# Supplementary Note: Sequence Changes in an Antibody Fv Modelled against a MIP18 Family-like Domain

Target, MIP18 family-like domain-containing protein: MAKVTKEQVYDAIRTVIDPEVGFNLVDLGLIYDVDIDEENNVHVKMTLSTRGCPLHQMMQQWVKEAVEKIPGVKDVTVEIVWDPPWNISMASDVVKKALGAQ

Starting antibody Fv, heavy chain then light chain: VH: QVQLQQSGAELAKPGASVNLSCKASGYTYTLYKDHWVKQRPGQGLEWIGYILPYKDYASYNQQFKDKATLTADKSSSTAYMQLSRLTYEDSSVYYCARSPVIMLPGRGYKVVWGTGTTVTVSS VL: DVLMTQIPLSLPVSLGDQASISCRSSQNLLNLYGINKLEWYLQKPGQSPKLLIYKGSNRASGVPDRFSGSGSGTDFTLKISRVEAEDLGVYYCFQTLHYPYTFGSGTKLEIK

Backbone model:
Amino acid sequence: MAKVTKEQVYDAIRTVIDPEVGFNLVDLGLIYDVDIDEENNVHVKMTLSTRGCPLHQMMQQWVKEAVEKIPGVKDVTVEIVWDPPWNISMASDVVKKALGAQ
Amino acid sequence: QVQLQQSGAELAKPGASVNLSCKASGYTYTLYKDHWVKQRPGQGLEWIGYILPYKDYASYNQQFKDKATLTADKSSSTAYMQLSRLTYEDSSVYYCARSPVIMLPGRGYKVVWGTGTTVTVSS
Amino acid sequence: DVLMTQIPLSLPVSLGDQASISCRSSQNLLNLYGINKLEWYLQKPGQSPKLLIYKGSNRASGVPDRFSGSGSGTDFTLKISRVEAEDLGVYYCFQTLHYPYTFGSGTKLEIK
């Protein structure tokens, strides 16, 4: 029955790139939580780096579309959350290294 | 590296529309923005907008929202801009420019510009 | 819209001089990742613009090391340590953080 894993969802979201910074949303630390129920309904909590930017709000739709392509996924809900406020420590080592922190 | 070939000069009458093209050749980025920029004779640069061909998404400067329409054909690596309801104020050189989206360590950042298309609006 | 103010508008120099061009933004150009979304371009007479500097201070590939960019946030400077004849043209700063993206008014570098 339950074939969809959190790993599959995160991998799908890694195909979504923020075109203003050139990294995927998982590496940027913008995905706060993924929950998958017994029916393969997926709930993604994500944040945005700024409020009210149309491009960033379009990324919510891109996440939904990416996760919907996973075989066996039923409903996908992408919720925008603002707490905790994003900060650079949430980004992966790849992003931190590319930004010259190392 | 990539080169951008822009379509030839356009002569049009007020009220008409013109279609400009910008075709990439050579090796290019997988993910990129195709920008359009206006320059009136002897004047500075004005950003019109960009298109993300891989997401069918365009961002416009509001000043050009009712003037310009950006589209792209991913398979031919060609960006298009239609200018509608032409007036004398639309007479300019129009540039396309391609910038990369992906930011990887050790890779350089390079923006490639086309040679420009002159649009002349006269009666 | 973000206003990009360049000073001076015209900069006459002799060959070999140092040149300095200021660009001031009406809004902060440092994004949440610590990147200045500011580029410098040179447009030589009759040519398309060419990228010189990105992220405020990084030289683009093939750009001579006599060009340097500095500054952060709202104030940016382009310097040319020894002006050569091929540097003639109009210099533009360009911000890519706030929509719509905006160019500075331009600085014309002229040989005296």

Residues are numbered sequentially along each chain shown, not by an antibody scheme.

## The target site

The modelled site combined a loop around Ile17, Pro19, Glu20 and Val21, a helical face with Leu55, Met58 and Trp62, and a patch near Ser49, Cys53, Trp86 and Leu99. In the starting design, heavy-chain Leu31 and Ile102 lay against target Ile17, while heavy Val101 covered Pro19. Heavy Lys33 formed a salt bridge with target Glu20. Heavy Leu52, Lys55 and Tyr57 covered Trp62, and the light chain held the third patch, chiefly through Leu32, Tyr33 and Tyr99.

The structures and the rankings below all come from computation; no experiment has checked any of them. Each candidate was compared with the incumbent, the best design up to that point.

## Heavy CDR1 and CDR3, with light CDR1

The first candidate combined three changes: heavy leucine 31 to isoleucine, heavy methionine 103 to phenylalanine, and light tyrosine 33 to methionine. Together they were computed to be favorable, and the candidate became the incumbent. Heavy Ile31 stayed on target Ile17, and light Met33 kept Tyr33's contacts with Val21, Leu28, Trp86 and Leu99. Heavy Phe103, where methionine had made no steady contact, came only marginally near Val21 and Gln102. The unchanged heavy Tyr54 gained side-chain hydrogen bonds to the backbone of Thr15 and Ile17. Met33 probably sufficed because that patch is largely hydrophobic, but the gain cannot be assigned to any one change.

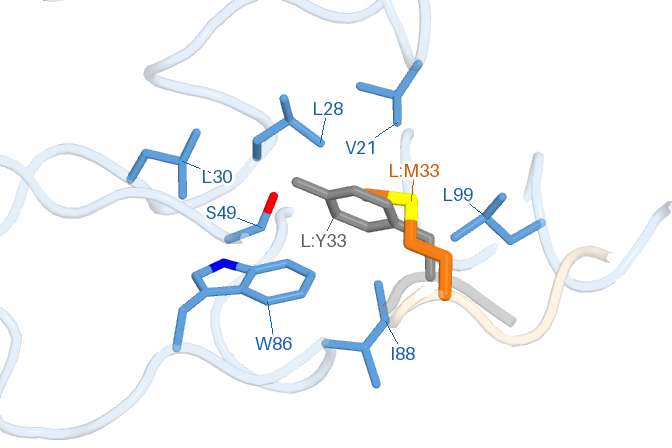
Light tyrosine 33 (gray) to methionine (orange), with target residues including Val21, Leu28, Trp86 and Leu99 in blue. Dashes in these pictures mark polar contacts in a single prediction; the text counts only contacts that most of the models share.

Next, heavy isoleucine 102 was changed to leucine. This candidate ranked higher in the prediction and was carried forward. Ile102 had touched target Ile17 and Gly22 only lightly; Leu102 packed firmly on Ile17. Neighboring heavy Phe103 now settled on Gly22 and Phe23, with a backbone-to-backbone hydrogen bond to Gly22. Since the two side chains are equally large and both hydrophobic, their difference in shape is the likelier reason.

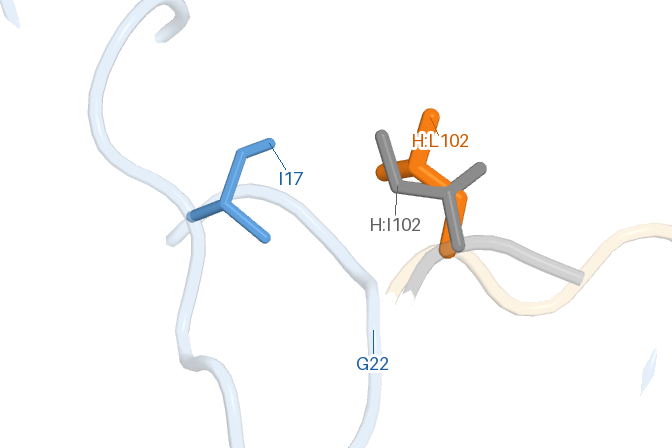
Heavy isoleucine 102 to leucine, near target Ile17 and Gly22.

Another candidate paired heavy valine 101 to isoleucine and heavy leucine 102 to phenylalanine with light lysine 55 to aspartate. It fell far behind in the prediction, so the incumbent stayed. Heavy Ile101 held Pro19 and added Gly22, but Phe102 gave up Ile17 for a slight touch on Gly22. Heavy Phe103 lost its backbone bond and packing at Gly22, along with contact to Ala98. Light residue 55 touched nothing steadily before or after. Added bulk in heavy CDR3 may have disturbed the loop, though the changes were not separated.

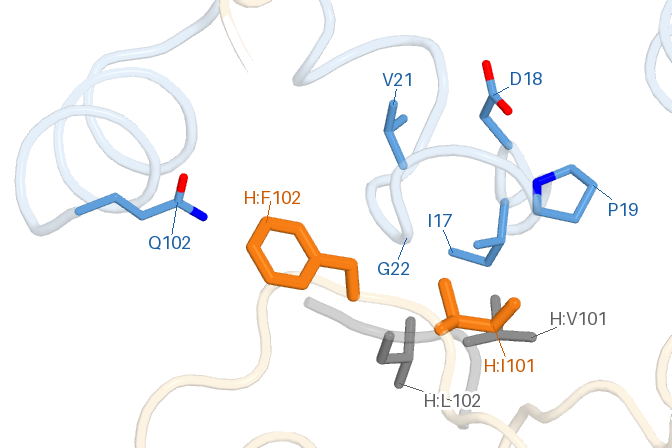
Heavy valine 101 to isoleucine and leucine 102 to phenylalanine, with target residues including Ile17, Pro19, Val21 and Gly22.

The following candidate carried heavy isoleucine 31 to valine, leucine 102 to tyrosine, and phenylalanine 103 to alanine. The combination was computed to be strongly unfavorable and was dropped. Tyr102 took over a broad surface of Val21, Gly22, Phe23, Ala98 and Leu99, and its side chain hydrogen-bonded to the backbone of Ala98. Ala103, however, held none of the surface Phe103 had covered, and Val31 only grazed Ile17. Heavy Lys33 also lost its hydrogen bond to the backbone of Pro19. Alanine was probably too small to replace phenylalanine, but the separate effects remain unknown.

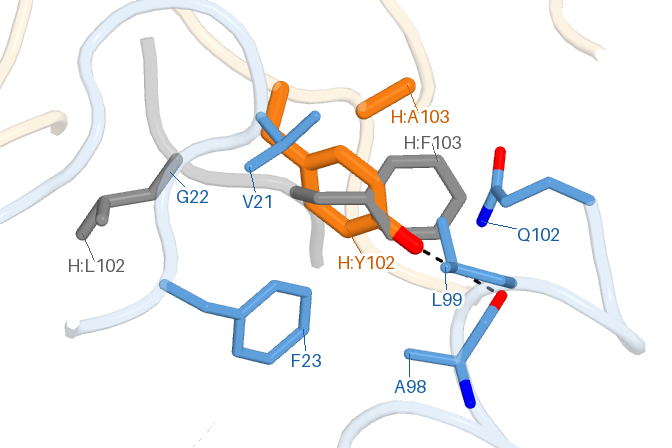
Heavy leucine 102 to tyrosine and phenylalanine 103 to alanine, with the old binder laid onto the new pose, near target residues including Gly22, Phe23, Ala98 and Leu99.

Heavy tyrosine 50 to asparagine, valine 101 to alanine, and proline 105 to arginine were then tried together. This candidate came out behind in the prediction, leaving the incumbent in place. Ala101 moved from Pro19 to Val21, Arg105 lost Pro105's contact with Ala98, and Asn50 lost even the weak touches Tyr50 had made on Glu20 and Leu55. New backbone hydrogen bonds linked heavy Leu102 to Glu20 and heavy Phe103 to Val21, yet Leu102 left Ile17. The smaller Ala101 may have filled the site less well, but no single change can be blamed.

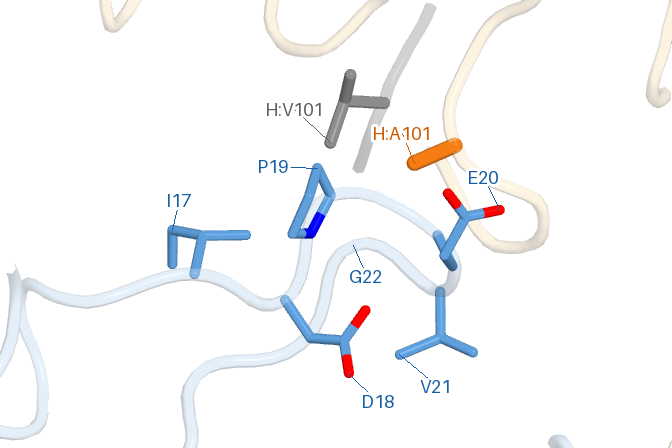
Heavy valine 101 to alanine, with target residues including Pro19, Glu20 and Val21.

## Light CDR1 and heavy CDR2

Light leucine 32 to histidine, made alone, left the predicted ranking about level, and the incumbent was kept. Leu32 had packed on target Ser49 and Trp86. His32 retained both, reached Thr50, and added a hydrogen bond to Ser49. That polar gain may have been offset by the loss of a more hydrophobic side chain.

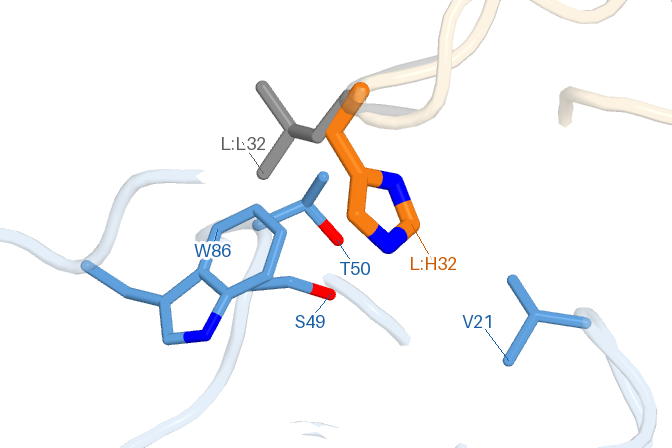
Light leucine 32 to histidine, near target Val21, Ser49, Thr50 and Trp86.

A further candidate joined heavy tyrosine 54 to serine with light asparagine 31 to leucine and light leucine 32 to phenylalanine. It ranked lower in the prediction and was not carried forward. Heavy Ser54 lost Tyr54's hydrogen bonds to the backbone of Thr15 and Ile17 and its packing on Ile17. Light Phe32 exchanged Ser49 for Val21 and Leu99 while keeping Trp86; light Leu31 made only faint contacts. Serine's small side chain plausibly could not cover what tyrosine had, but the light-chain changes may also have contributed.

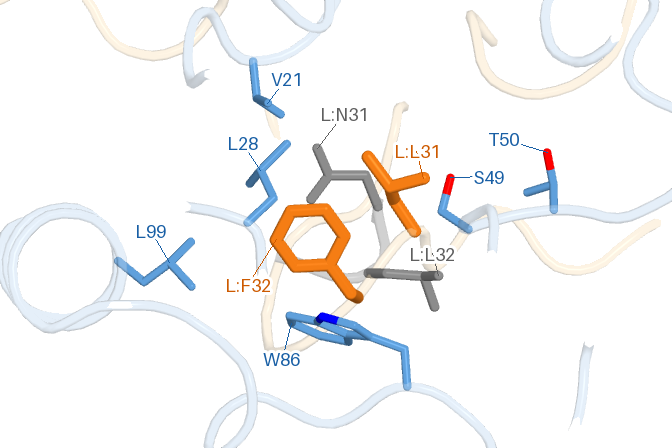
Light asparagine 31 to leucine and leucine 32 to phenylalanine, near target residues including Val21, Ser49, Trp86 and Leu99.

With heavy lysine 55 to arginine, the prediction barely moved, and the incumbent stood. Arg55 kept Lys55's packing on Trp62 and added a side-chain hydrogen bond to the backbone of Thr15. Both residues are long and positively charged, which may explain the near equivalence.

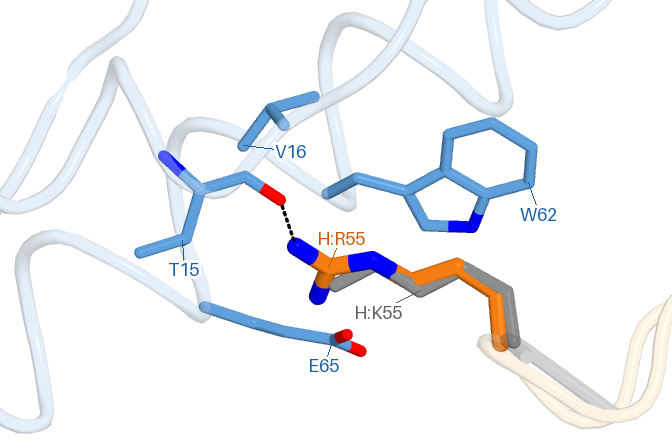
Heavy lysine 55 to arginine, near target Thr15, Val16, Trp62 and Glu65.

## Heavy CDRs, one position at a time

Heavy isoleucine 31 to valine, now on its own, was computed to be neither favorable nor unfavorable, and was not adopted. Ile31 had packed on target Ile17, whereas the slightly smaller Val31 made no steady contact. The lost contact therefore does not explain the level ranking. It does suggest that valine 31 was not the main cause of the earlier large drop in combination with Tyr102 and Ala103.

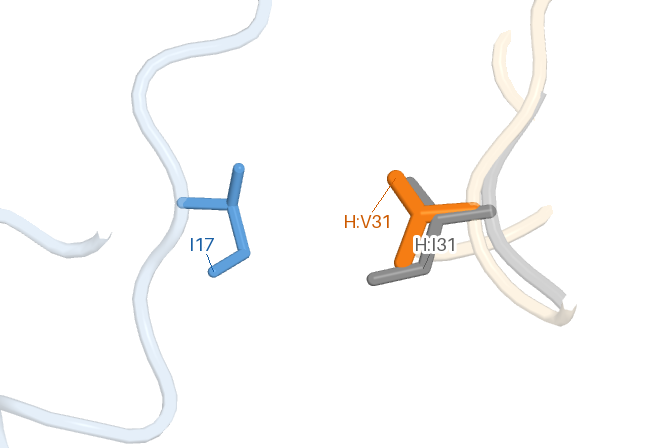
Heavy isoleucine 31 to valine, near target Ile17.

Heavy leucine 102 to asparagine was predicted to be unfavorable, and the incumbent remained. Leu102's packing on Ile17 disappeared, leaving Asn102 with a faint touch on Gly22. Heavy Phe103 simultaneously lost its backbone bond to Gly22 and its packing on Gly22 and Phe23. A polar side chain probably suited this hydrophobic contact poorly.

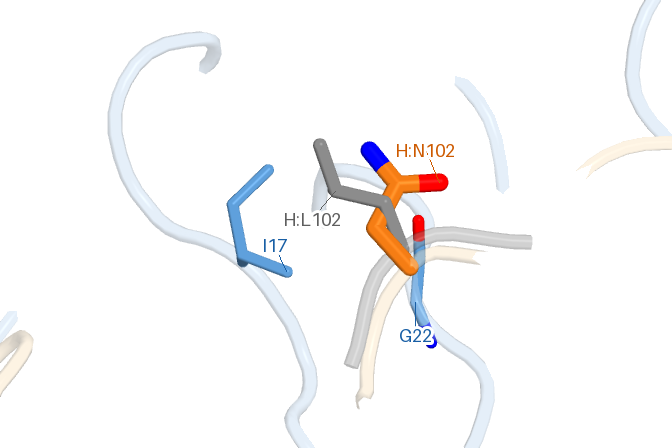
Heavy leucine 102 to asparagine, near target Ile17 and Gly22.

Heavy tyrosine 57 to aspartate came out about even in the prediction, so nothing was carried forward. Tyr57 had covered Leu55, Met58 and Trp62; Asp57 kept the last two and hydrogen-bonded to Trp62. Heavy Tyr50 gained a hydrogen bond to Glu20, while heavy Tyr54 lost its hold on Ile17. New polar contacts may have balanced the lost packing.

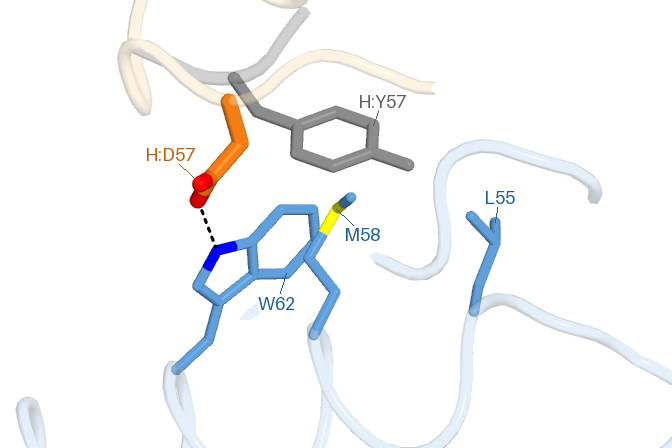
Heavy tyrosine 57 to aspartate, near target Leu55, Met58 and Trp62.

## Light CDR2 and CDR1

Light lysine 55 to serine produced no meaningful predicted difference, and the incumbent was retained. Neither side chain made steady contact with the target, which fits the result. Light Lys37 did lose its hydrogen bond to the backbone of Glu20, without a visible penalty.

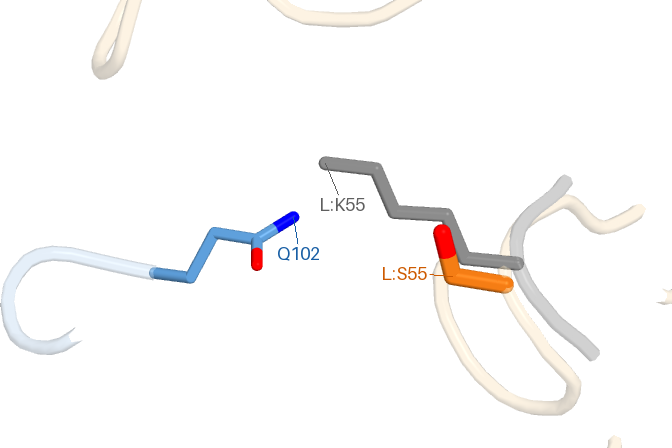
Light lysine 55 to serine, near target Gln102.

Light lysine 37 to phenylalanine was computed to be favorable, and it became part of the incumbent. Lys37's hydrogen bond to the backbone of Glu20 gave way to only a light touch from Phe37. Elsewhere, heavy Ile31 gained Pro19 and heavy Val101 gained Glu20 and Val21, while heavy Lys33 lost its contacts with Pro19. Phe37's own contacts do not explain the gain; how it relates to the heavy-chain shifts is unclear.

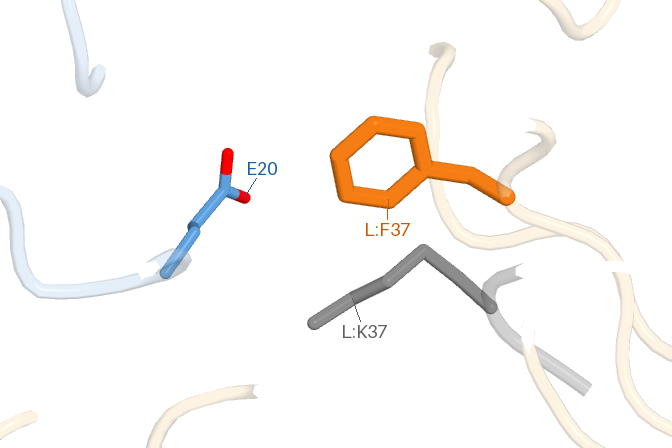
Light lysine 37 to phenylalanine, near target Glu20.

## Heavy CDRs against the updated interface

Heavy lysine 55 to arginine returned alongside leucine 102 to isoleucine and lysine 110 to glutamate. The trio ranked lower in the prediction and was set aside. Arg55 still packed on Trp62, and residue 110 made no steady contact in either form. Ile102 lost Leu102's backbone bond to Glu20 and packing on Val21, while heavy Val101 withdrew from both residues. Isoleucine's different shape may again have suited position 102 less well, but the trio does not isolate it.

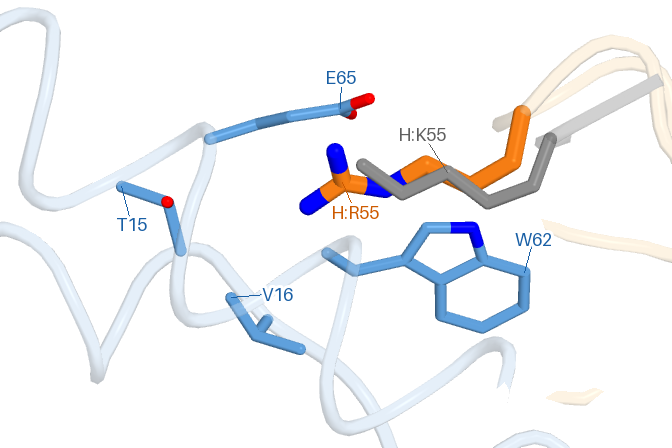
Heavy lysine 55 to arginine, near target Thr15, Val16, Trp62 and Glu65.

Heavy valine 101 to phenylalanine came out behind in the prediction, and valine was kept. Phe101 held Glu20, Val21 and Gly22 but lost Pro19, and neighboring Leu102 lost Val21. Phenylalanine's greater bulk was probably a poorer fit here.

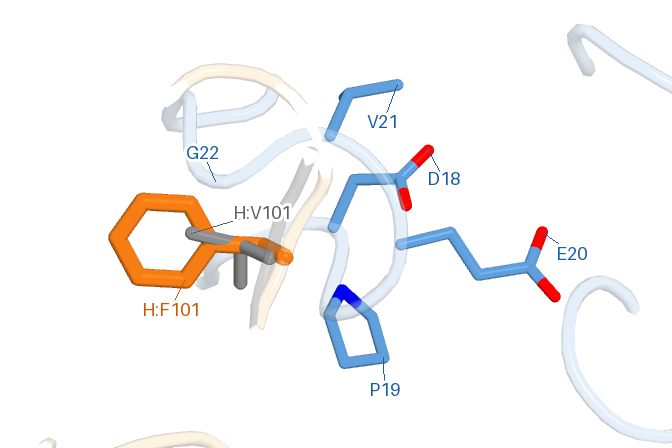
Heavy valine 101 to phenylalanine, near target Asp18, Pro19, Glu20, Val21 and Gly22.

Heavy isoleucine 31 to serine was computed to be unfavorable, so isoleucine stayed. Ile31 had packed on Ile17 and Pro19; Ser31 only brushed Ile17. Heavy Tyr54 also lost its hydrogen bond and packing at Ile17. A small polar residue likely made a poor substitute for a hydrophobic one.

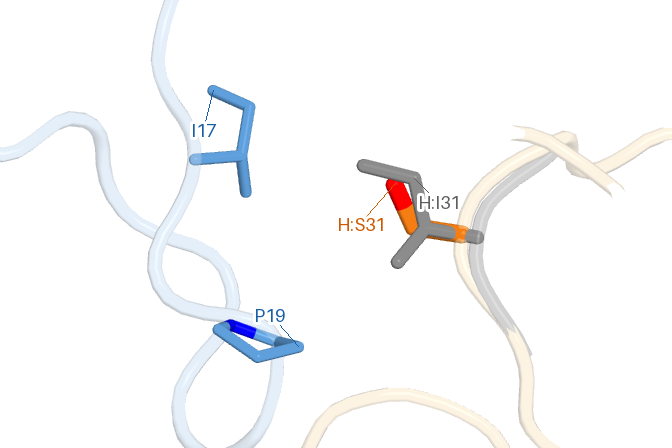
Heavy isoleucine 31 to serine, near target Ile17 and Pro19.

## The final interface and what the site favors

The best design overall carried heavy Ile31, Leu102 and Phe103 with light Met33 and Phe37, and ranked far higher than the start in the prediction.

Final antibody Fv, heavy chain then light chain: VH: QVQLQQSGAELAKPGASVNLSCKASGYTYTIYKDHWVKQRPGQGLEWIGYILPYKDYASYNQQFKDKATLTADKSSSTAYMQLSRLTYEDSSVYYCARSPVLFLPGRGYKVVWGTGTTVTVSS VL: DVLMTQIPLSLPVSLGDQASISCRSSQNLLNLMGINFLEWYLQKPGQSPKLLIYKGSNRASGVPDRFSGSGSGTDFTLKISRVEAEDLGVYYCFQTLHYPYTFGSGTKLEIK

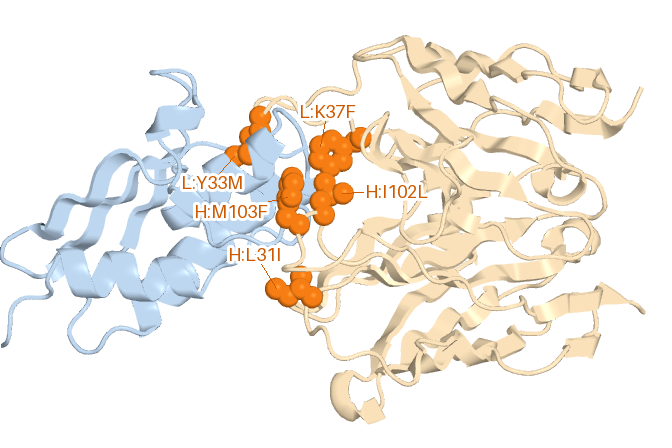
The whole final complex, with the target pale blue, the binder pale orange, and side chains that differ from the start shown as orange spheres.

The predictions favor a hydrophobic heavy-chain surface against the target's Ile17 to Phe23 loop. At heavy 31, isoleucine or valine served about equally, while serine did not. Heavy 101 favored valine: phenylalanine ranked lower alone, and alanine and isoleucine appeared only in losing combinations. Heavy 102 favored leucine over isoleucine or asparagine. Heavy Phe103 covered Val21, Phe23, Ala98 and Leu99 in the final model; an aromatic residue there looks useful, though it was never tested alone.

Around that core, heavy Lys33 paired its positive charge with target Glu20, a sensible contact to preserve although it was never varied. Heavy Tyr54 reached Ile17, but its importance remains uncertain. Heavy 55 accepted lysine or arginine beside Trp62, and heavy 57 tolerated aspartate.

On the light chain, position 32 accepted leucine or histidine near Ser49, and methionine at 33 suited the hydrophobic patch, though its own effect was not isolated. Phenylalanine at 37 was favored over lysine for reasons the contacts leave open, and position 55 tolerated serine. The predictions advise most clearly against polar replacements at heavy 31 and 102 and against excess bulk at heavy 101.